# Tuning a minibinder against acyl carrier protein AcpP

The target is the acyl carrier protein AcpP from Bacteroidota.

Target sequence: MKEKFLNAFKEALEIEEDKVEMSDVMSDFDTWDSMSRLSLIALLDEHFEIEISDDEFENMTTVQDLYDKVQTKVQADG

Starting binder: SSPEERAAIELAFMVLDRLYEVVRELERGEVGGEERRELRRELERLLENAEASLADIRALGHPSVTPAMYRFVDKVLERARAIARQ

In silico complex, binder last:
């Protein structure tokens, strides 16, 4: 699950291998913008069948925060 | 891709994001009466704007809009259209 999530995150933000840590602040990535956030939302919907809207990112800071949200939403659907 | 094209796409996606929120709110069914009618009017305006903007974006063919993004957008638009027909 974590590897699948990190692959989706890297794809959305166009980040090279081994440059994402769970403690990283998402808005510090140079590619963090509305387009990459939509790409991330789209990939998470496709791969995890979960719904996240752009305004939910306002309550998240780190990559870990997003992963925790994904885990919560996947658990709620199961 | 030019900064102007990227900015136009980003503006369109802001509209889509609001549309997605409104679709989810209406599907939840926890809103009724006048509040629901106001959300439906907003949905109709957003849907019209989003469909026009997406047509422009597809014609542009910007490489940063990926197949996954198009699939997601199409799902959101279809859900919005279903609500508009109610």
């Amino acid at each position: 699950m974590k590897e699948k999530f990190l692959n989706a995150f890297k794809e959305a933000l166009e980040i090279e291998e081994d440059k994402v840590e769970m403690s990283d602040v998402m808005s510090d990535f140079d590619t963090w913008d509305s387009m990459s956030r939509l790409s991330l939302i789209a990939l998470l919907d496709e791969h995890f069948e979960i719904e996240i809207s752009d305004d939910e990112f306002e309550n998240m800071t780190t990559v870990q925060d997003l992963y925790d949200k994904v885990q919560t939403k996947v658990q709620a659907d199961g | 891709s030019s900064p102007e094209e990227r900015a136009a796409i980003e503006l369109a996606f802001m509209v889509l994001d609001r549309l997605y929120e409104v679709v989810r709110e209406l599907e939840r069914g926890e809103v009724g009466g006048e509040e629901r009618r106001e959300l439906r009017r907003e949905l109709e305006r957003l849907l019209e704007n989003a469909e026009a903007s997406l047509a422009d974006i597809r014609a542009l063919g910007h490489p940063s809009v990926t197949p996954a993004m198009y699939r997601f957008v199409d799902k959101v638009l279809e859900r919005a259209r279903a609500i508009a027909r109610q």

Every structure and binding change described here is a computed prediction, not an experimental observation.

## A to G at position 68

What happens if the binder's A68, in helix 3, loses its methyl group? Alanine only grazes the target's A42, L43 and E46.

The variant ranks far lower, and the starting design remains the incumbent. G68 no longer reaches L43, and the binder's D17 loses a hydrogen bond to the backbone of target D54. Glycine's flexibility may also unsettle the helix.

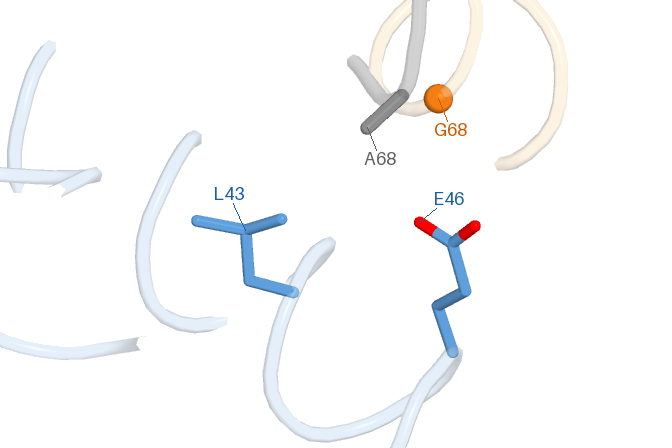
A to G at position 68 near target L43 and E46, with the old side chain gray, the new one orange and target residues blue. These views use one predicted model apiece and draw its polar contacts as dashes; the discussion ignores those that don't recur across predictions.

## E to L at position 21, S to E at position 64

How do these two mutations fare together? The binder's E21, in helix 1, sits near the like-charged target D55, while its loop residue S64 rests against target M35.

The pair is predicted to bind more tightly and becomes the incumbent. L21 lies against D55, E64 only brushes M35, and the binder's D17 loses its hydrogen bond to the D54 backbone. Neither mutation can be credited alone.

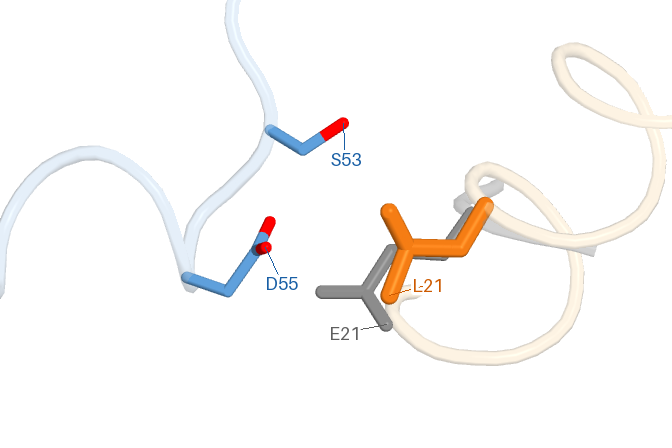
E to L at position 21, with target S53 and D55.

## L to I at position 21

Does it matter where this side chain branches? The binder's L21 leans on target D55.

Isoleucine comes out ahead in the prediction and is carried forward. I21 touches the target's S53 as well as D55. Branching nearer the backbone may fit this particular design better, though the added contact does not establish the cause.

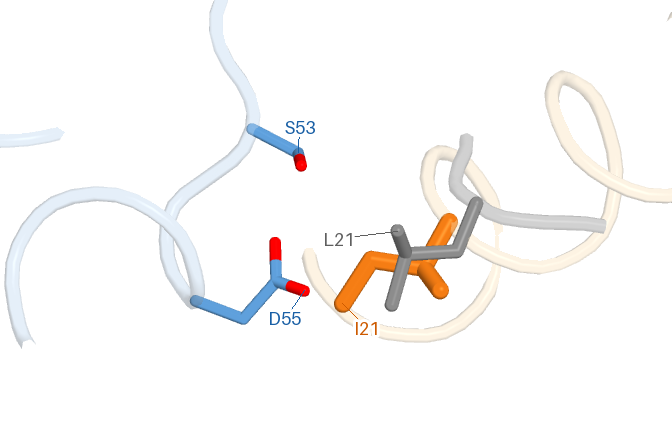
L to I at position 21, beside target S53 and D55.

## M to F at position 69

Can an aromatic ring replace the binder's M69? In the incumbent, this helix 3 methionine contacts target S39.

The mutation is predicted to destabilize the complex severely, so methionine stays. F69 meets target L38 instead. The binder's Y20 gains a hydrogen bond to target E51, but its F72 loses L38, I21 loses D55, and R24 loses a hydrogen bond to S53. The rigid ring probably shifts an interface that a flexible methionine can adapt to.

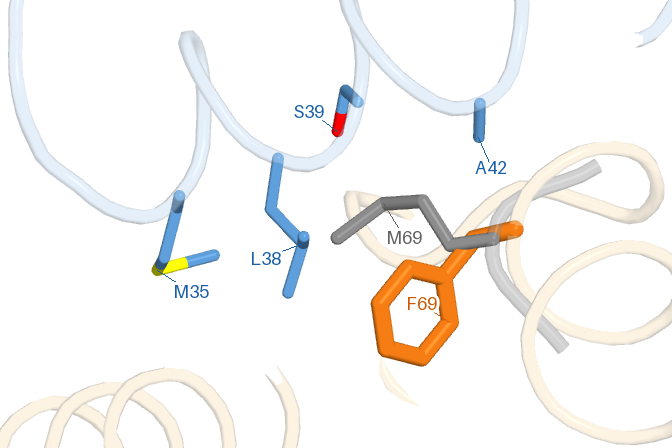
M to F at position 69, among target M35, L38, S39 and A42.

## F to I at position 13

What about trading a ring for a smaller, branched side chain? The binder's F13, in helix 1, sits against the target's M35 and L38.

This variant scores above the incumbent and replaces it. I13 keeps both hydrophobic partners and adds target S34, while the binder's Y20 gains contact with target E51. The more compact residue may let helix 1 settle more snugly.

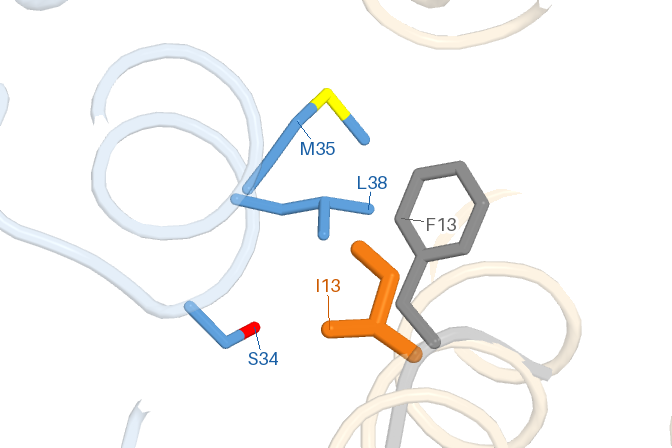
F to I at position 13, facing target S34, M35 and L38.

## K to Y at position 75

Could tyrosine stand in for the binder's K75? This helix 3 lysine forms a salt bridge with target D45.

The variant falls far behind in the prediction and is dropped. Its placement on the target is too uncertain to read contacts from. Tyrosine has no positive charge to offer D45, which is a plausible cause, though its bulk could also matter.

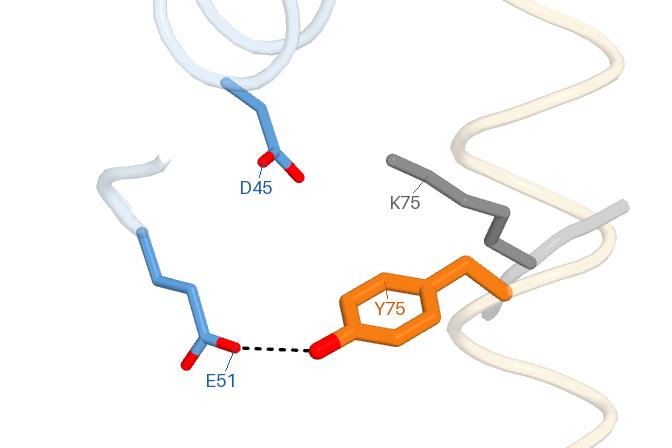
K to Y at position 75, with target D45 and E51.

## F to S at position 72

How does a small polar residue do in place of the binder's F72? The ring spans the target's L38, I41, A42 and D45.

Serine is predicted to bind much more weakly, and phenylalanine stays. Again, no reliable binding arrangement emerges. Serine presumably cannot cover the largely hydrophobic patch that the ring buries.

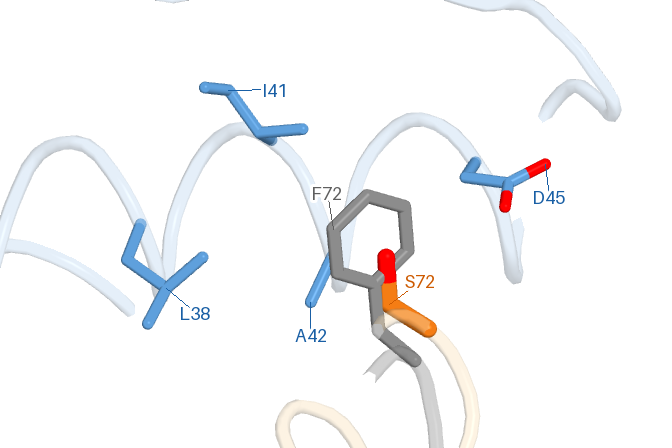
F to S at position 72, with target L38, I41, A42 and D45.

## K to R at position 75

Is one positive side chain as good as another here? The binder's K75 pairs with target D45.

Arginine scores level with the incumbent, which keeps its lysine. R75 makes the same salt bridge. Alongside the tyrosine result, this suggests that charge matters more than the exact group carrying it.

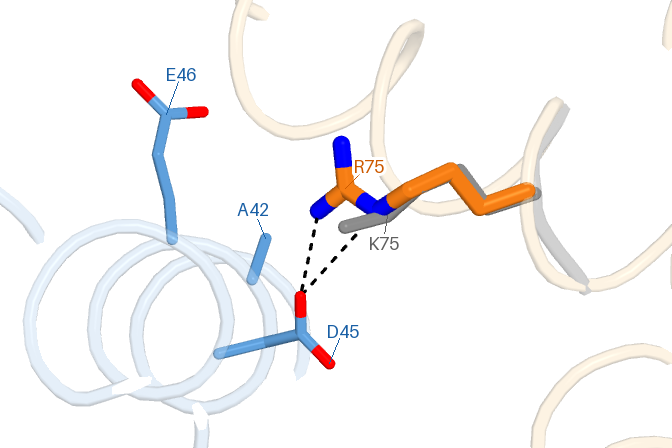
K to R at position 75, near target A42, D45 and E46.

## I to E at position 21

What if the original glutamate returns? The binder's I21 now rests on target D55.

The predicted binding is essentially unchanged, and isoleucine is retained. E21 brings its negative charge near D55 but also makes direct contact with it. That like-charge pairing seems to cost little here, so relieving it is a doubtful explanation for the earlier double mutation's gain.

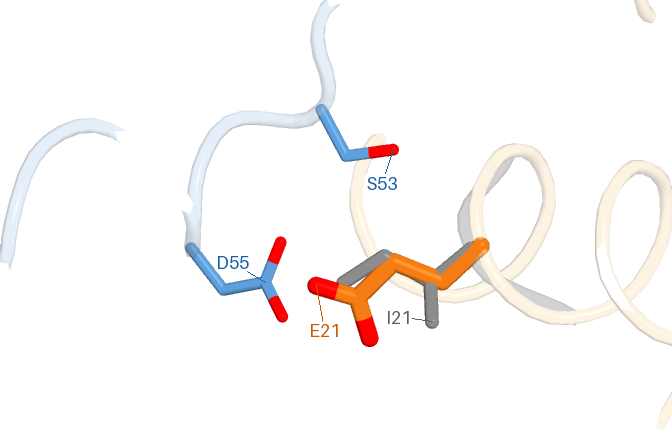
I to E at position 21, beside target S53 and D55.

## I to L at positions 9 and 21

Can leucine replace both of these helix 1 isoleucines? The binder's I9 contacts target M35, and its I21 contacts target D55.

The variant ranks about the same, leaving the incumbent in place. L9 still meets M35, while L21 only skims S53 and D55. Isoleucine's earlier advantage at 21 may depend on the surrounding sequence, or the mutation at 9 may mask it.

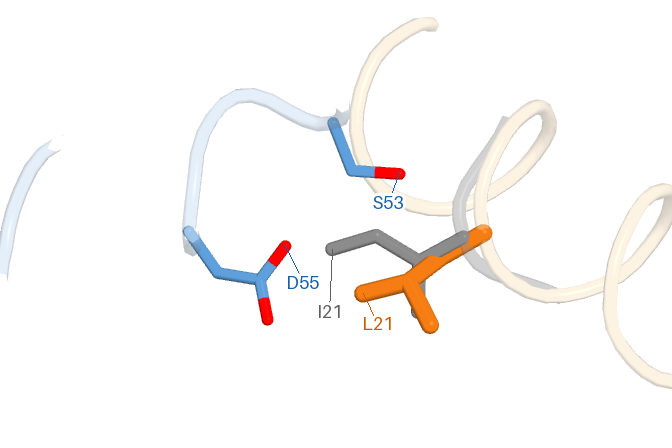
I to L at position 21, with target S53 and D55.

## D to Q at position 17, E to D at position 64

What comes of neutralizing one acid and shortening another? The binder's D17, in helix 1, touches target D54 despite their shared charge, and its E64 lies against target M35.

The combination scores below the incumbent and is set aside. Q17 and D64 keep those partners, while the binder's R24 gains contact with target S53 and its Y20 loses target E51. These contacts do not clearly explain the decline, and either mutation could be responsible.

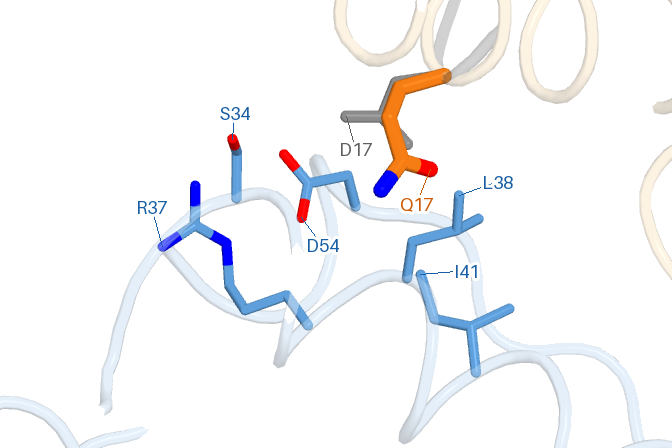
D to Q at position 17, among target S34, R37, L38, I41 and D54.

## R to L at position 6

What does the binder's R6 contribute? Near the start of helix 1, it forms a salt bridge with target D33 and touches M35.

Leucine makes no appreciable difference to the ranking and is not adopted. L6 has no stable contact with the target, and the binder's Y20 loses target E51. The salt bridge appears dispensable, perhaps because water competes for charges at the interface's edge.

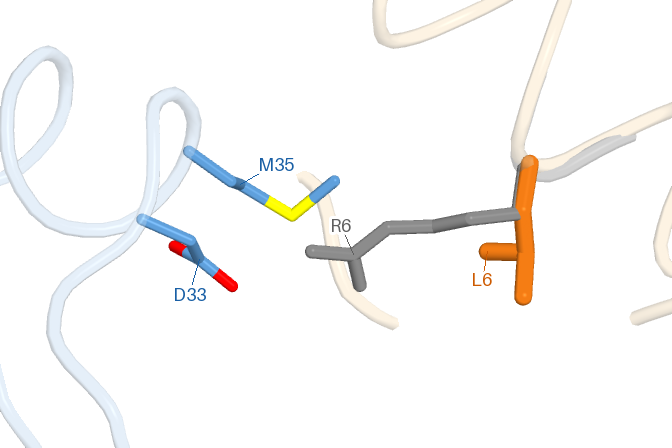
R to L at position 6, near target D33 and M35.

## D to K at position 17

How does reversing the charge play out? The binder's D17 sits against the equally negative target D54.

Lysine is predicted to bind far more weakly, so aspartate remains. K17 forms a salt bridge with D54 and a hydrogen bond to target S34, but it also approaches the target's positive R37. Repulsion from R37 or a poor fit of the longer chain may outweigh those gains. Judging this site by D54 alone would be misleading.

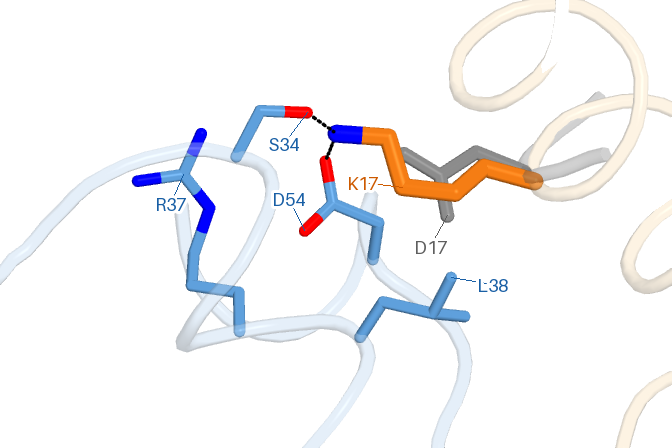
D to K at position 17, with target S34, R37, L38 and D54.

## R to Y at position 6

What does an aromatic residue do here? The binder's R6 reaches the target's D33 and M35.

The prediction comes out roughly even, and arginine is kept. Like leucine, Y6 makes no lasting target contact, reinforcing the inference that this position contributes little.

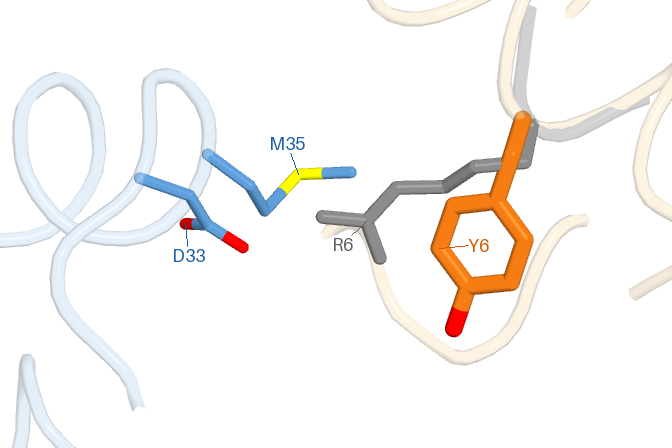
R to Y at position 6, near target D33 and M35.

## T to M at position 66, R to Y at position 71

How does the binder respond to two less polar side chains? Its loop residue T66 lightly touches target S39, and R71, in helix 3, forms a salt bridge with target E46.

The variant ranks lower and is discarded. M66 settles against the target's S39 and L43, but Y71 finds no steady partner. The binder's R6 also loses its bridge to D33, I9 loses M35, and Y20 loses E51. Giving up the E46 bridge may hurt, but the two mutations' effects cannot be separated.

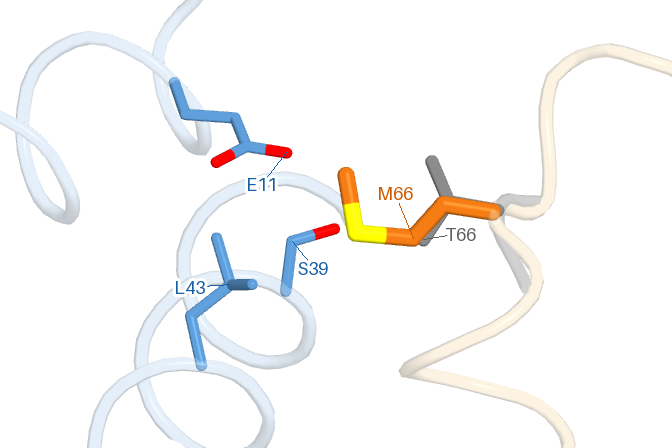
T to M at position 66, with target E11, S39 and L43.

## E to Q at position 10

Does the charge on the binder's E10 matter? This helix 1 glutamate makes only glancing contact with target S34.

Glutamine ranks on a par with the incumbent, which stands. Q10 has no consistent target contact, so the position seems peripheral.

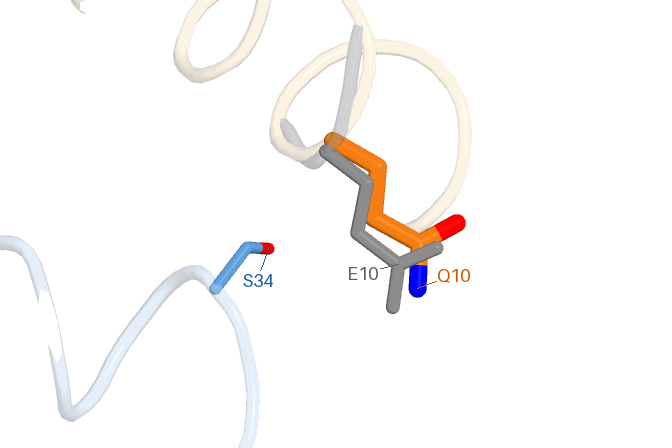
E to Q at position 10, beside target S34.

## What this target wants from a binder

The best design carries three mutations: F to I at position 13, E to I at position 21 and S to E at position 64. It ranks far higher than the starting binder, and its interface is predicted with confidence.

Final binder: SSPEERAAIELAIMVLDRLYIVVRELERGEVGGEERRELRRELERLLENAEASLADIRALGHPEVTPAMYRFVDKVLERARAIARQ

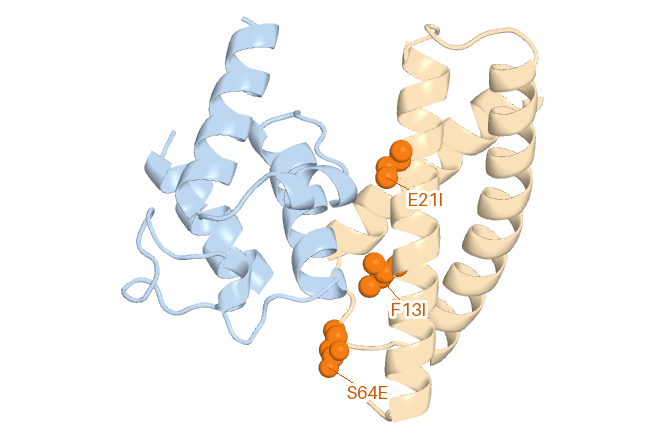
The final complex, with the target pale blue, the binder pale orange and side chains that differ from the start as orange spheres.

The predictions favor well-fitted hydrophobic side chains over the target's M35, L38, I41 and A42. On the binder, that means a compact isoleucine at 13, a flexible methionine at 69 and a broad ring at 72, with alanine preferred to glycine at 68.

They also favor positive residues facing the target's acids. Lysine or arginine at binder position 75 serves D45. The final design additionally pairs R71 with target E46, R79 with E51, and R24 with E51 and E56, although no variant isolates those contributions. Binder positions 6, 10 and 21 look more forgiving.

The substitutions to avoid, by these predictions, are glycine at 68, phenylalanine at 69, serine at 72, tyrosine at 75 and lysine at 17. Even on this acidic target, an added positive charge has to suit all of its neighbors.